Biochemist: What are we starting from?

Structural biologist: A nanobody against a cupin protein. Every structure and every effect on binding here is predicted by computation, not measured.

Biochemist: These are the sequences, numbered sequentially rather than by an antibody scheme.

Target: MDFPFLEEKVGNRLFLREFRENVDSDELIWHQDREDRIVTVVEANGWKLQMDNELPVLLKEGSVYSIPAYVYHRVIKGFGRLLVQVEKKT

Starting nanobody: QVKLEESGGGSVQAGGSLRLSCAASGHIRSTNTIGWFRQVPGKEREGVARILLAVRTTWYADSVRDRFTISQDNAKNTVYLQMNSLKLEDTAIYYCTLSRSWFAGDADDILVWGQGTQVTVSS

Folding the sequences together gives this model.
């Protein structure tokens, strides 16, 4: 199954991830991860992050977001691509 | 319109060092990737190193990893390639490049090319 993003490991536990401008919003599903993540937004225009039982928040370029392990979350499509750097914590 | 100008090329003995500079004129977005490609005559251009400006994340070709370092000086709108422990096979024309996409590693994805600077490594 193809993921809705391109991803490249760029260091120890460090990844760059790009959601394409033309990604299908139906592929941006609720999911959880097995480790904590620190997400730094490199490029975003109108993209949002929604944590379980919370309202969506606008992803701002240069800002950092924490996503705890085992918490359901999703991204909501905006304009252009979404480019993030993801650090996976233990 | 962005223009890229390389400098710092030249001749050096194997094992030596050189530092290439890439000065950018015009508007560079922090979401851009600046990098270096090199070309040996008769071969295709190959990626050497790149840096994503917003987060200063770097990538290196396996052939240069641990010998070359890419860095930036925001105050001077300049990106550097420090080349240490140079080998004969590093002889090439080095091009500074600008790309919108980190994931576009092929020469065909480059938006702007510098004019190139010759690096010659001799024994």
């Amino acid at each position: 199954m193809d993921f809705p993003f391109l991803e490249e490991k760029v260091g120890n536990r460090l990844f760059l991830r790009e959601f394409r401008e033309n990604v299908d919003s139906d592929e941006l599903i609720w999911h959880q991860d097995r480790e904590d993540r620190i997400v730094t937004v490199v490029e975003a225009n109108g993209w949002k992050l929604q944590m379980d039982n919370e309202l969506p928040v606008l992803l701002k370029e240069g800002s950092v977001y924490s996503i705890p392990a085992y918490v359901y979350h999703r991204v909501i499509k905006g304009f252009g691509r979404l480019l993030v750097q993801v650090e996976k914590k233990t | 319109q962005v223009k890229l100008e390389e400098s710092g090329g030249g001749s050096v003995q194997a094992g030596g060092s050189l530092r290439l500079s890439c000065a950018a004129s015009g508007h560079i977005r922090s979401t851009n990737t600046i990098g270096w490609f090199r070309q040996v005559p008769g071969k295709e251009r190959e990626g050497v190193a790149r840096i994503l400006l917003a987060v200063r994340t770097t990538w290196y070709a396996d052939s240069v990893r641990d010998r070359f370092t890419i860095s930036q000086d925001n105050a001077k709108n300049t990106v550097y390639l420090q080349m240490n422990s140079l080998k004969l096979e590093d002889t090439a024309i080095y091009y500074c490049t600008l790309s919108r996409s980190w994931f576009a590693g092929d020469a065909d994805d480059i938006l702007v090319w510098g004019q190139g600077t010759q690096v010659t490594v001799s024994s």

How does it sit?

Structural biologist: Mostly across the target's strands. In CDR1, T31 rests on target V42 and E43. In CDR2, R50 pairs with target E8, while L52, V55 and T57 cover target V10, L16, V42 and Q85. CDR3 lays W102 and F103 around target E8 and L16, and R100 reaches the loop carrying target R81.

Biochemist: What does R100A do? That CDR3 arginine has a backbone hydrogen bond to target R81.

Structural biologist: Affinity is expected to stay about the same. Alanine keeps the bond, which needs no long side chain. The starting design remains our template, the design that each variant is built on and compared with.

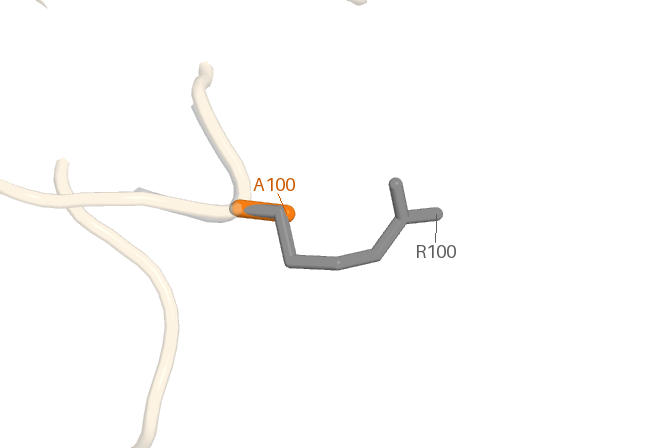
R100A, with no target residue near enough to draw; close-ups show the old side chain in gray, the new in orange and target residues in blue. Throughout, dashed lines are the polar contacts of just the one model drawn; the text counts only contacts that most of the models share.

Biochemist: And T57S+R100G? T57, in CDR2, lies against target V10 and L16 and hydrogen-bonds to Q85.

Structural biologist: The pair is expected to reduce affinity, and no reliable pose emerges. Serine lacks threonine's methyl group and glycine may loosen CDR3, but either could be responsible.

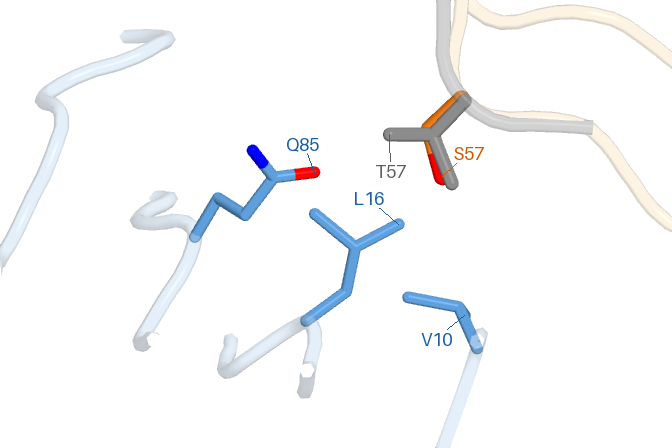
T57S with target V10, L16 and Q85, the variant overlaid on the template's pose.

Biochemist: G105Q changes a CDR3 residue with no lasting target contact. What happens?

Structural biologist: It is expected to enhance affinity, and becomes the template. Q105 makes no lasting contact either, but the binder's T31 gains a hydrogen bond to target E43 and a backbone one to R81. Replacing a flexible glycine may steady the loop and shift how the nanobody sits.

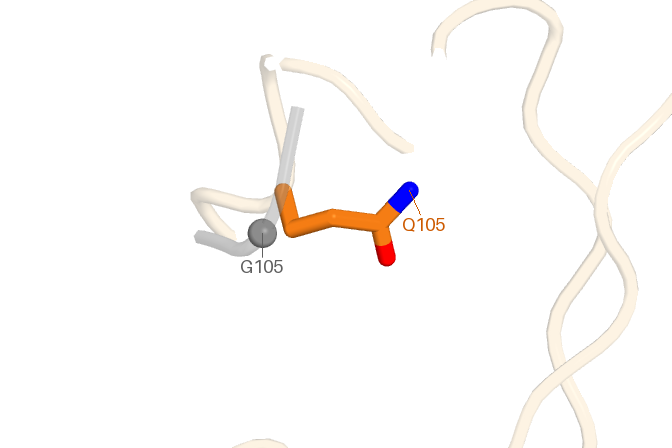
G105Q, with no target residue near enough to draw.

Biochemist: What about L52V+R100N? L52, in CDR2, touches target L16, V42 and L83. R100 now forms a salt bridge with target E43 and keeps its backbone bond to R81, whose like charge is close by.

Structural biologist: This variant is expected to reduce affinity sharply, and its placement is uncertain. Valine may fall short of the hydrophobic patch, and asparagine cannot form a salt bridge.

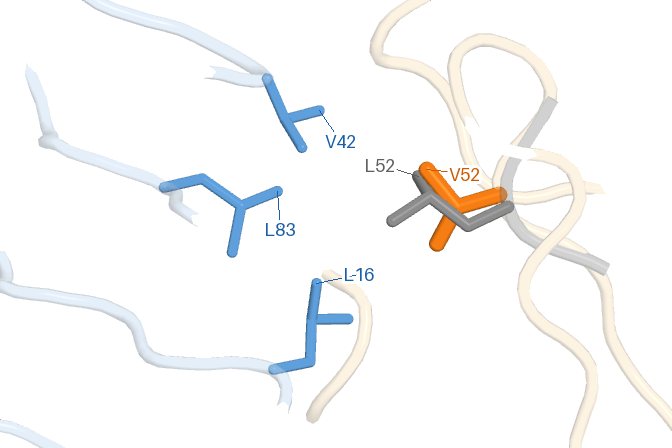
L52V with target L16, V42 and L83.

Biochemist: And L52M alone, against that same patch?

Structural biologist: A large reduction in affinity is expected, with no dependable pose. Methionine is also hydrophobic, so I infer that leucine's branched shape matters here.

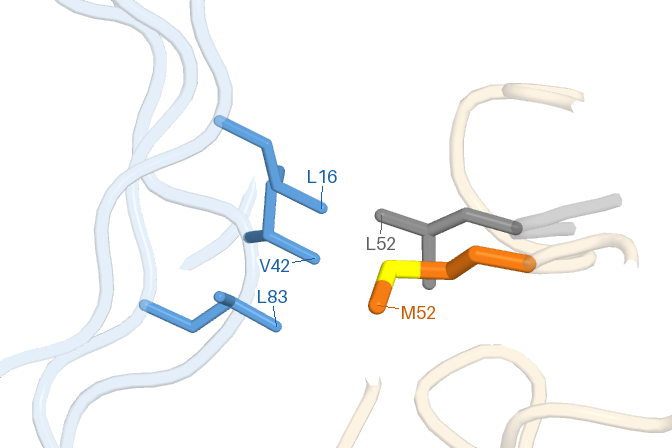
L52M with target L16, V42 and L83.

Biochemist: How does T31K+V55S fare? T31 rests on target V42 and E43 and bonds to E43 and R81. V55, in CDR2, touches target V42 and Q85.

Structural biologist: It is expected to reduce affinity greatly, leaving the pose unresolved. Lysine might complement target E43 in charge yet be too long for the spot, while serine gives up nonpolar surface.

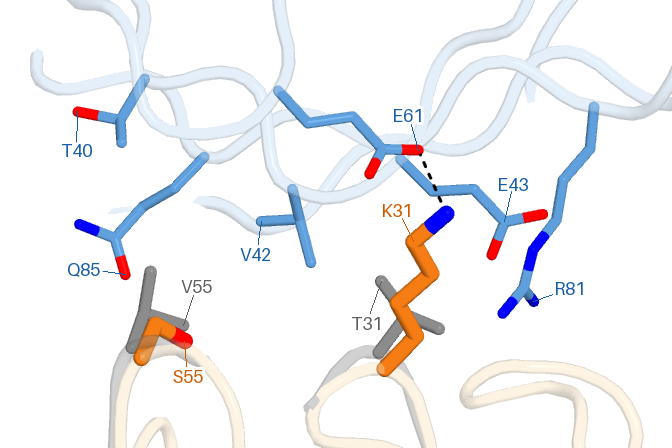
T31K+V55S with target T40, V42, E43, E61, R81 and Q85.

Biochemist: S101, in CDR3, only grazes target E18 and R81. What does S101Y do?

Structural biologist: Expect a steep drop in affinity. No credible pose results, so the contacts offer no explanation. The ring may be hard to accommodate among this template's neighboring side chains.

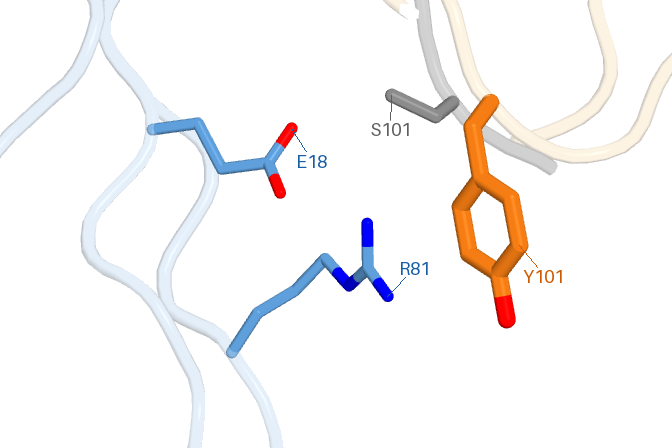
S101Y with target E18 and R81.

Biochemist: And R29Y+R50F? R29 in CDR1 forms a salt bridge with target E61, and R50 in CDR2 forms one with target E8.

Structural biologist: Together they are expected to reduce affinity severely, and the binder has no clear placement. Uncharged rings cannot replace those ion pairs, though which loss matters more is unknown.

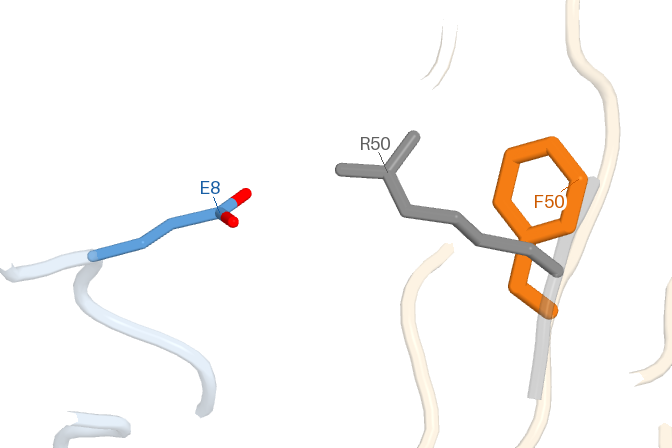
R50F with target E8.

Biochemist: What of W102R? The CDR3 tryptophan hydrogen-bonds to target E8 and covers V10 and L16.

Structural biologist: Predicted affinity falls a long way, with no trustworthy pose. Arginine could in principle pair with the glutamate, but it is probably a poor substitute for a ring over hydrophobic residues.

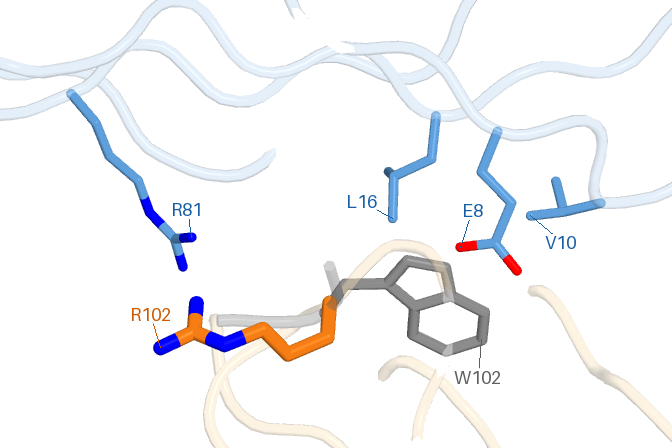
W102R with target E8, V10, L16 and R81.

Biochemist: Its neighbor F103 lies against target L6, E7, E8, L16 and E18. How does F103K do?

Structural biologist: It too is expected to reduce affinity heavily, without a settled pose. The glutamates might seem to invite lysine, but the site apparently needs a broad nonpolar face more than a countercharge.

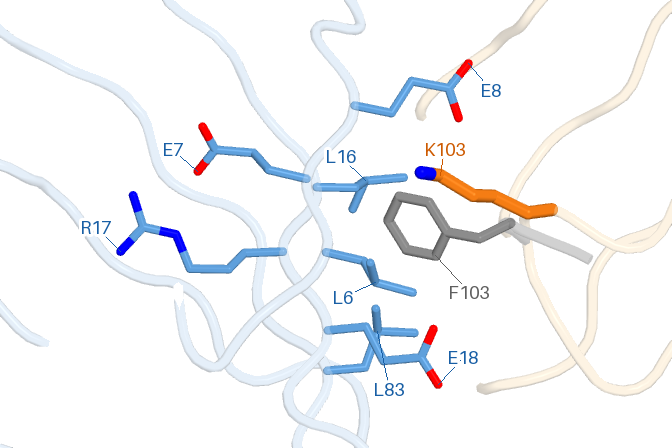
F103K with target L6, E7, E8, L16, R17, E18 and L83.

Biochemist: What about N32R+S101Y+W102Y? N32, in CDR1, has no stable contact. S101 skims target E18 and R81, and W102 meets target E8, V10 and L16.

Structural biologist: The combination is expected to enhance affinity, and is the new template. R32 just brushes target R81. Y101 lies against target E18, R20 and R81 and hydrogen-bonds to the E21 backbone. Y102 keeps the bond to target E8, touches E8 and L16, and adds a backbone bond to E18.

Elsewhere, F103 gains a backbone bond to target E18, and Q105 touches and hydrogen-bonds to target R20. In exchange, L52 and V55 leave target V42, and T57 loses its bond to target Q85. Since S101Y alone was predicted to do badly, context matters. Perhaps the smaller ring at 102 makes room for it, but no variant isolates that.

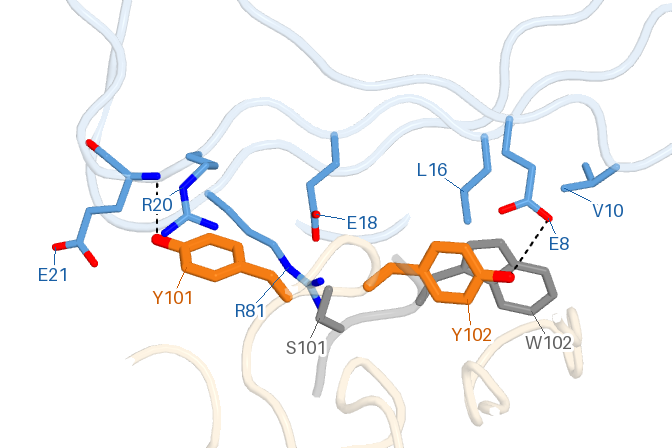
W102Y and S101Y with target E8, V10, L16, E18, R20, E21 and R81.

Biochemist: And R29H+F103V+D109E? R29 now just skirts target E43 and E61. F103 covers target L6, E7, E8 and E18, with its backbone bond to E18. D109, in CDR3, forms a salt bridge with target R20.

Structural biologist: A major reduction in affinity is expected, and the pose is indeterminate. Losing the ring at 103 would fit the F103K result, though the longer acid at 109 or the histidine could contribute.

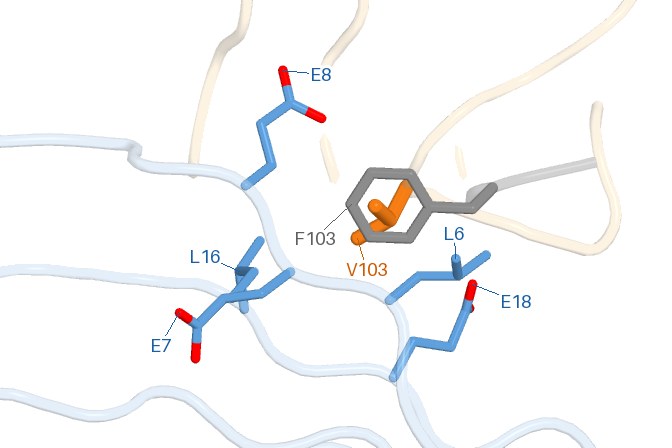
F103V with target L6, E7, E8, L16 and E18.

Biochemist: How about T57I+Y101L? T57 touches target V10, while Y101 sits against target E18, R20 and R81 and bonds to the E21 backbone.

Structural biologist: That is expected to reduce affinity markedly, with no convincing pose. Leucine has neither the flat ring nor the hydroxyl of tyrosine, and isoleucine's extra bulk may also count.

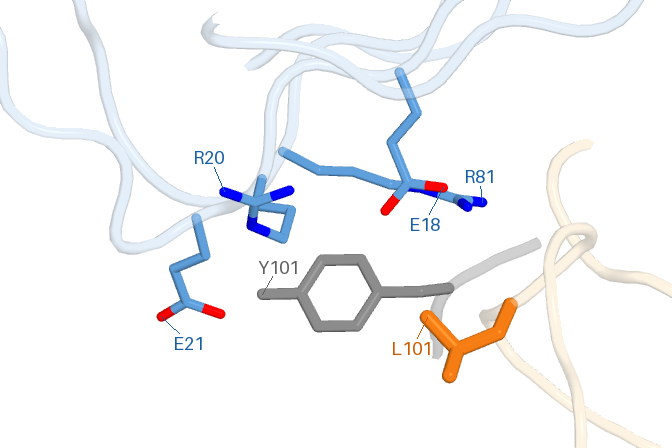
Y101L with target E18, R20, E21 and R81.

Biochemist: What does T31S+R50L+Y102V give? T31 holds target V42, E43 and R81, R50 pairs with target E8, and Y102 meets target E8, L16 and E18.

Structural biologist: Far lower expected affinity, and no pose to rely on. The variant removes both the salt bridge and the hydroxyl directed at target E8, and trims a methyl from position 31. Those costs cannot be separated.

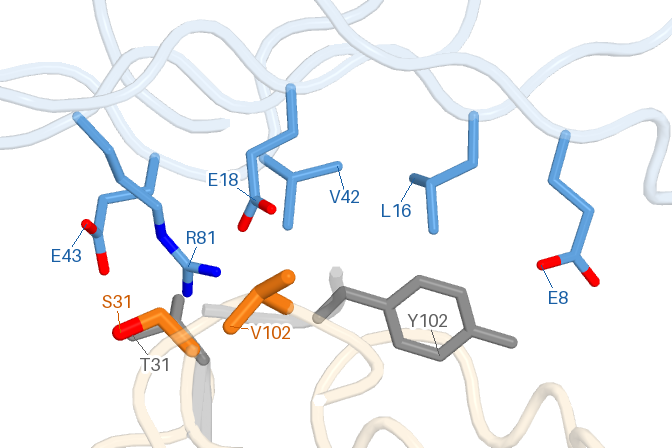
Y102V and T31S with target E8, L16, E18, V42, E43 and R81, the variant overlaid on the template's pose.

Biochemist: And R100Y? In this template, R100 has a salt bridge to target E21 and its backbone bond to R81.

Structural biologist: It is expected to reduce affinity. Y100 keeps that bond, leans on target R81, and hydrogen-bonds to the R81 backbone and to E43, but the salt bridge is gone. That loss may outweigh the new contacts, although alanine was tolerated before this bridge existed.

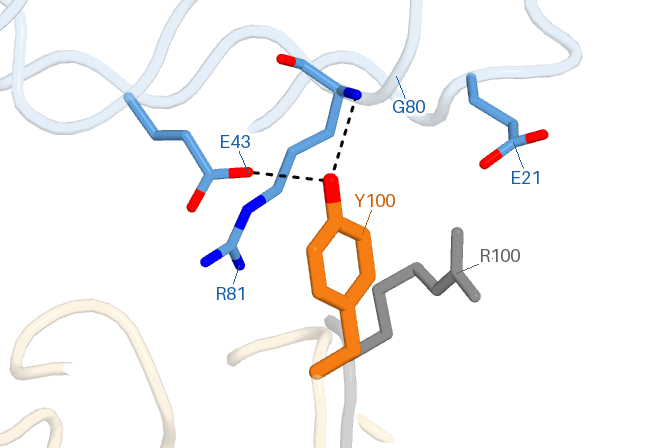
R100Y with target E21, E43, G80 and R81.

Biochemist: What about V55L+T57V in CDR2? V55 now only brushes target Q85, and T57 rests on target V10.

Structural biologist: These substitutions are expected to enhance affinity, and the variant becomes the template. L55 reaches target V42 and Q85, while V57 stays on V10. Leucine's length plausibly restores lost packing, and valine keeps threonine's shape without a hydroxyl that no longer bonded to the target. Neither can be credited alone.

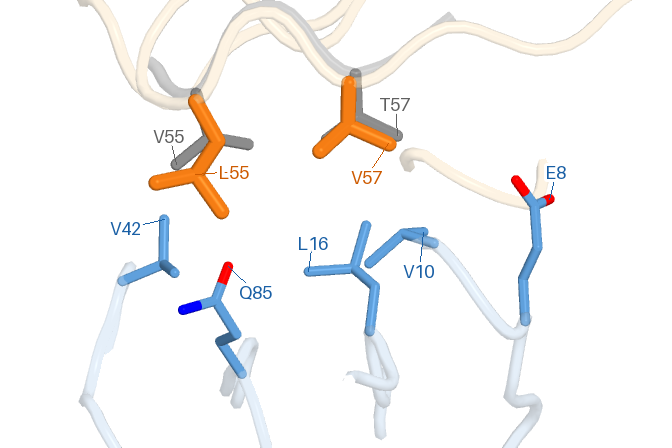
V55L+T57V with target E8, V10, L16, V42 and Q85.

Biochemist: How does Y102Q fare? The tyrosine hydrogen-bonds to target E8, lies against E8 and L16, and has a backbone bond to E18.

Structural biologist: It is expected to reduce affinity drastically. Q102 still touches target L16 and keeps the backbone bond, but loses both the packing and the hydrogen bond at E8. Together with the arginine result, this suggests the position needs a ring bearing a hydrogen-bond donor.

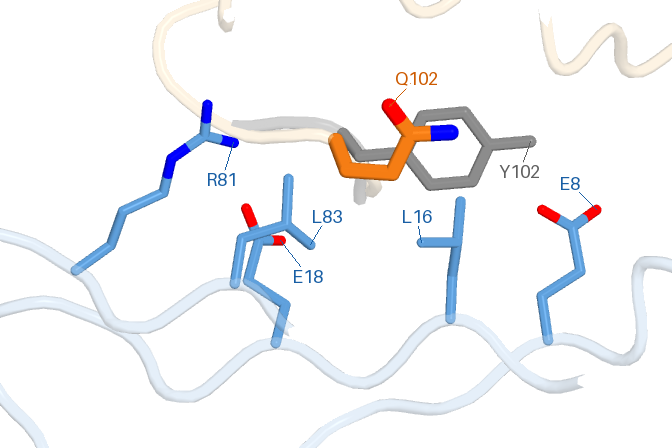
Y102Q with target E8, L16, E18, R81 and L83.

Biochemist: And R100Y+A107E+L111D, all in CDR3? R100 is now only in glancing contact with target E21 and R81, and the other two make no persistent contact.

Structural biologist: The expected reduction in affinity is large, and no firm pose is found. Added negative charge may be unwelcome near this glutamate-rich surface, or the loop's shape may be disturbed.

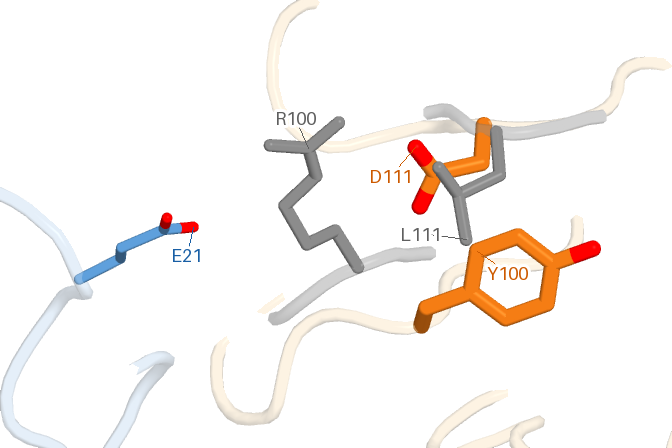
R100Y and L111D with target E21, the variant overlaid on the template's pose.

Biochemist: What about R100Y+A107E, the same substitutions with L111 left alone?

Structural biologist: Again affinity is expected to fall steeply, with the pose in doubt, so the drop does not require L111D. R100Y alone was less costly on the previous template, which hints that A107E adds harm, but the backgrounds differ.

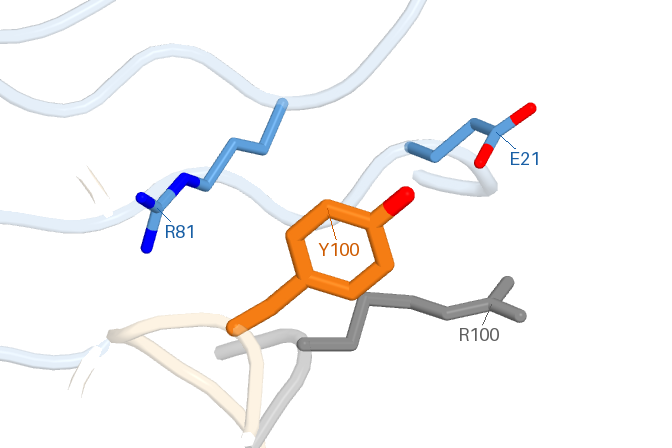
R100Y with target E21 and R81, the variant overlaid on the template's pose.

Biochemist: Which design comes out best overall?

Structural biologist: The one carrying N32R+V55L+T57V+S101Y+W102Y+G105Q. It is expected to enhance affinity greatly over the start, though its predicted interface is only moderately confident.

Final nanobody: QVKLEESGGGSVQAGGSLRLSCAASGHIRSTRTIGWFRQVPGKEREGVARILLALRVTWYADSVRDRFTISQDNAKNTVYLQMNSLKLEDTAIYYCTLSRYYFAQDADDILVWGQGTQVTVSS

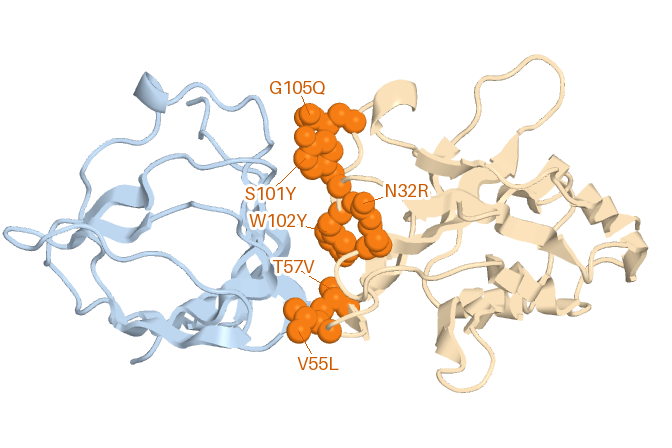
The whole final complex, with the target pale blue, the binder pale orange and side chains that differ from the start as orange spheres.

Biochemist: So what does this target want from a binder?

Structural biologist: The predictions favor an aromatic run in CDR3. Y101 lies against target E18, R20 and R81, though it helped only alongside N32R and W102Y. Position 102 needs a ring that can hydrogen-bond to target E8, and F103 spreads over target L6, E7, E8 and E18. At the edge, Q105 and D109 offer polar partners to target R20.

In CDR2 they favor branched hydrophobic side chains: L52 on target L16 and L83, L55 on V42 and Q85, and V57 on V10. The binder's R50 and W59 also meet target E8, and in CDR1 the compact T31 both packs and hydrogen-bonds at target E43.

They disfavor reshaping L52, putting tyrosine at 100, and trading the rings at 102 and 103 for charged or smaller nonaromatic side chains. Less certainly, since those substitutions came in groups, they argue against removing R50 or adding acids to CDR3. Acidic as this surface is, the predictions favor close-fitting rings and well-placed hydrogen bonds over simply adding positive charge.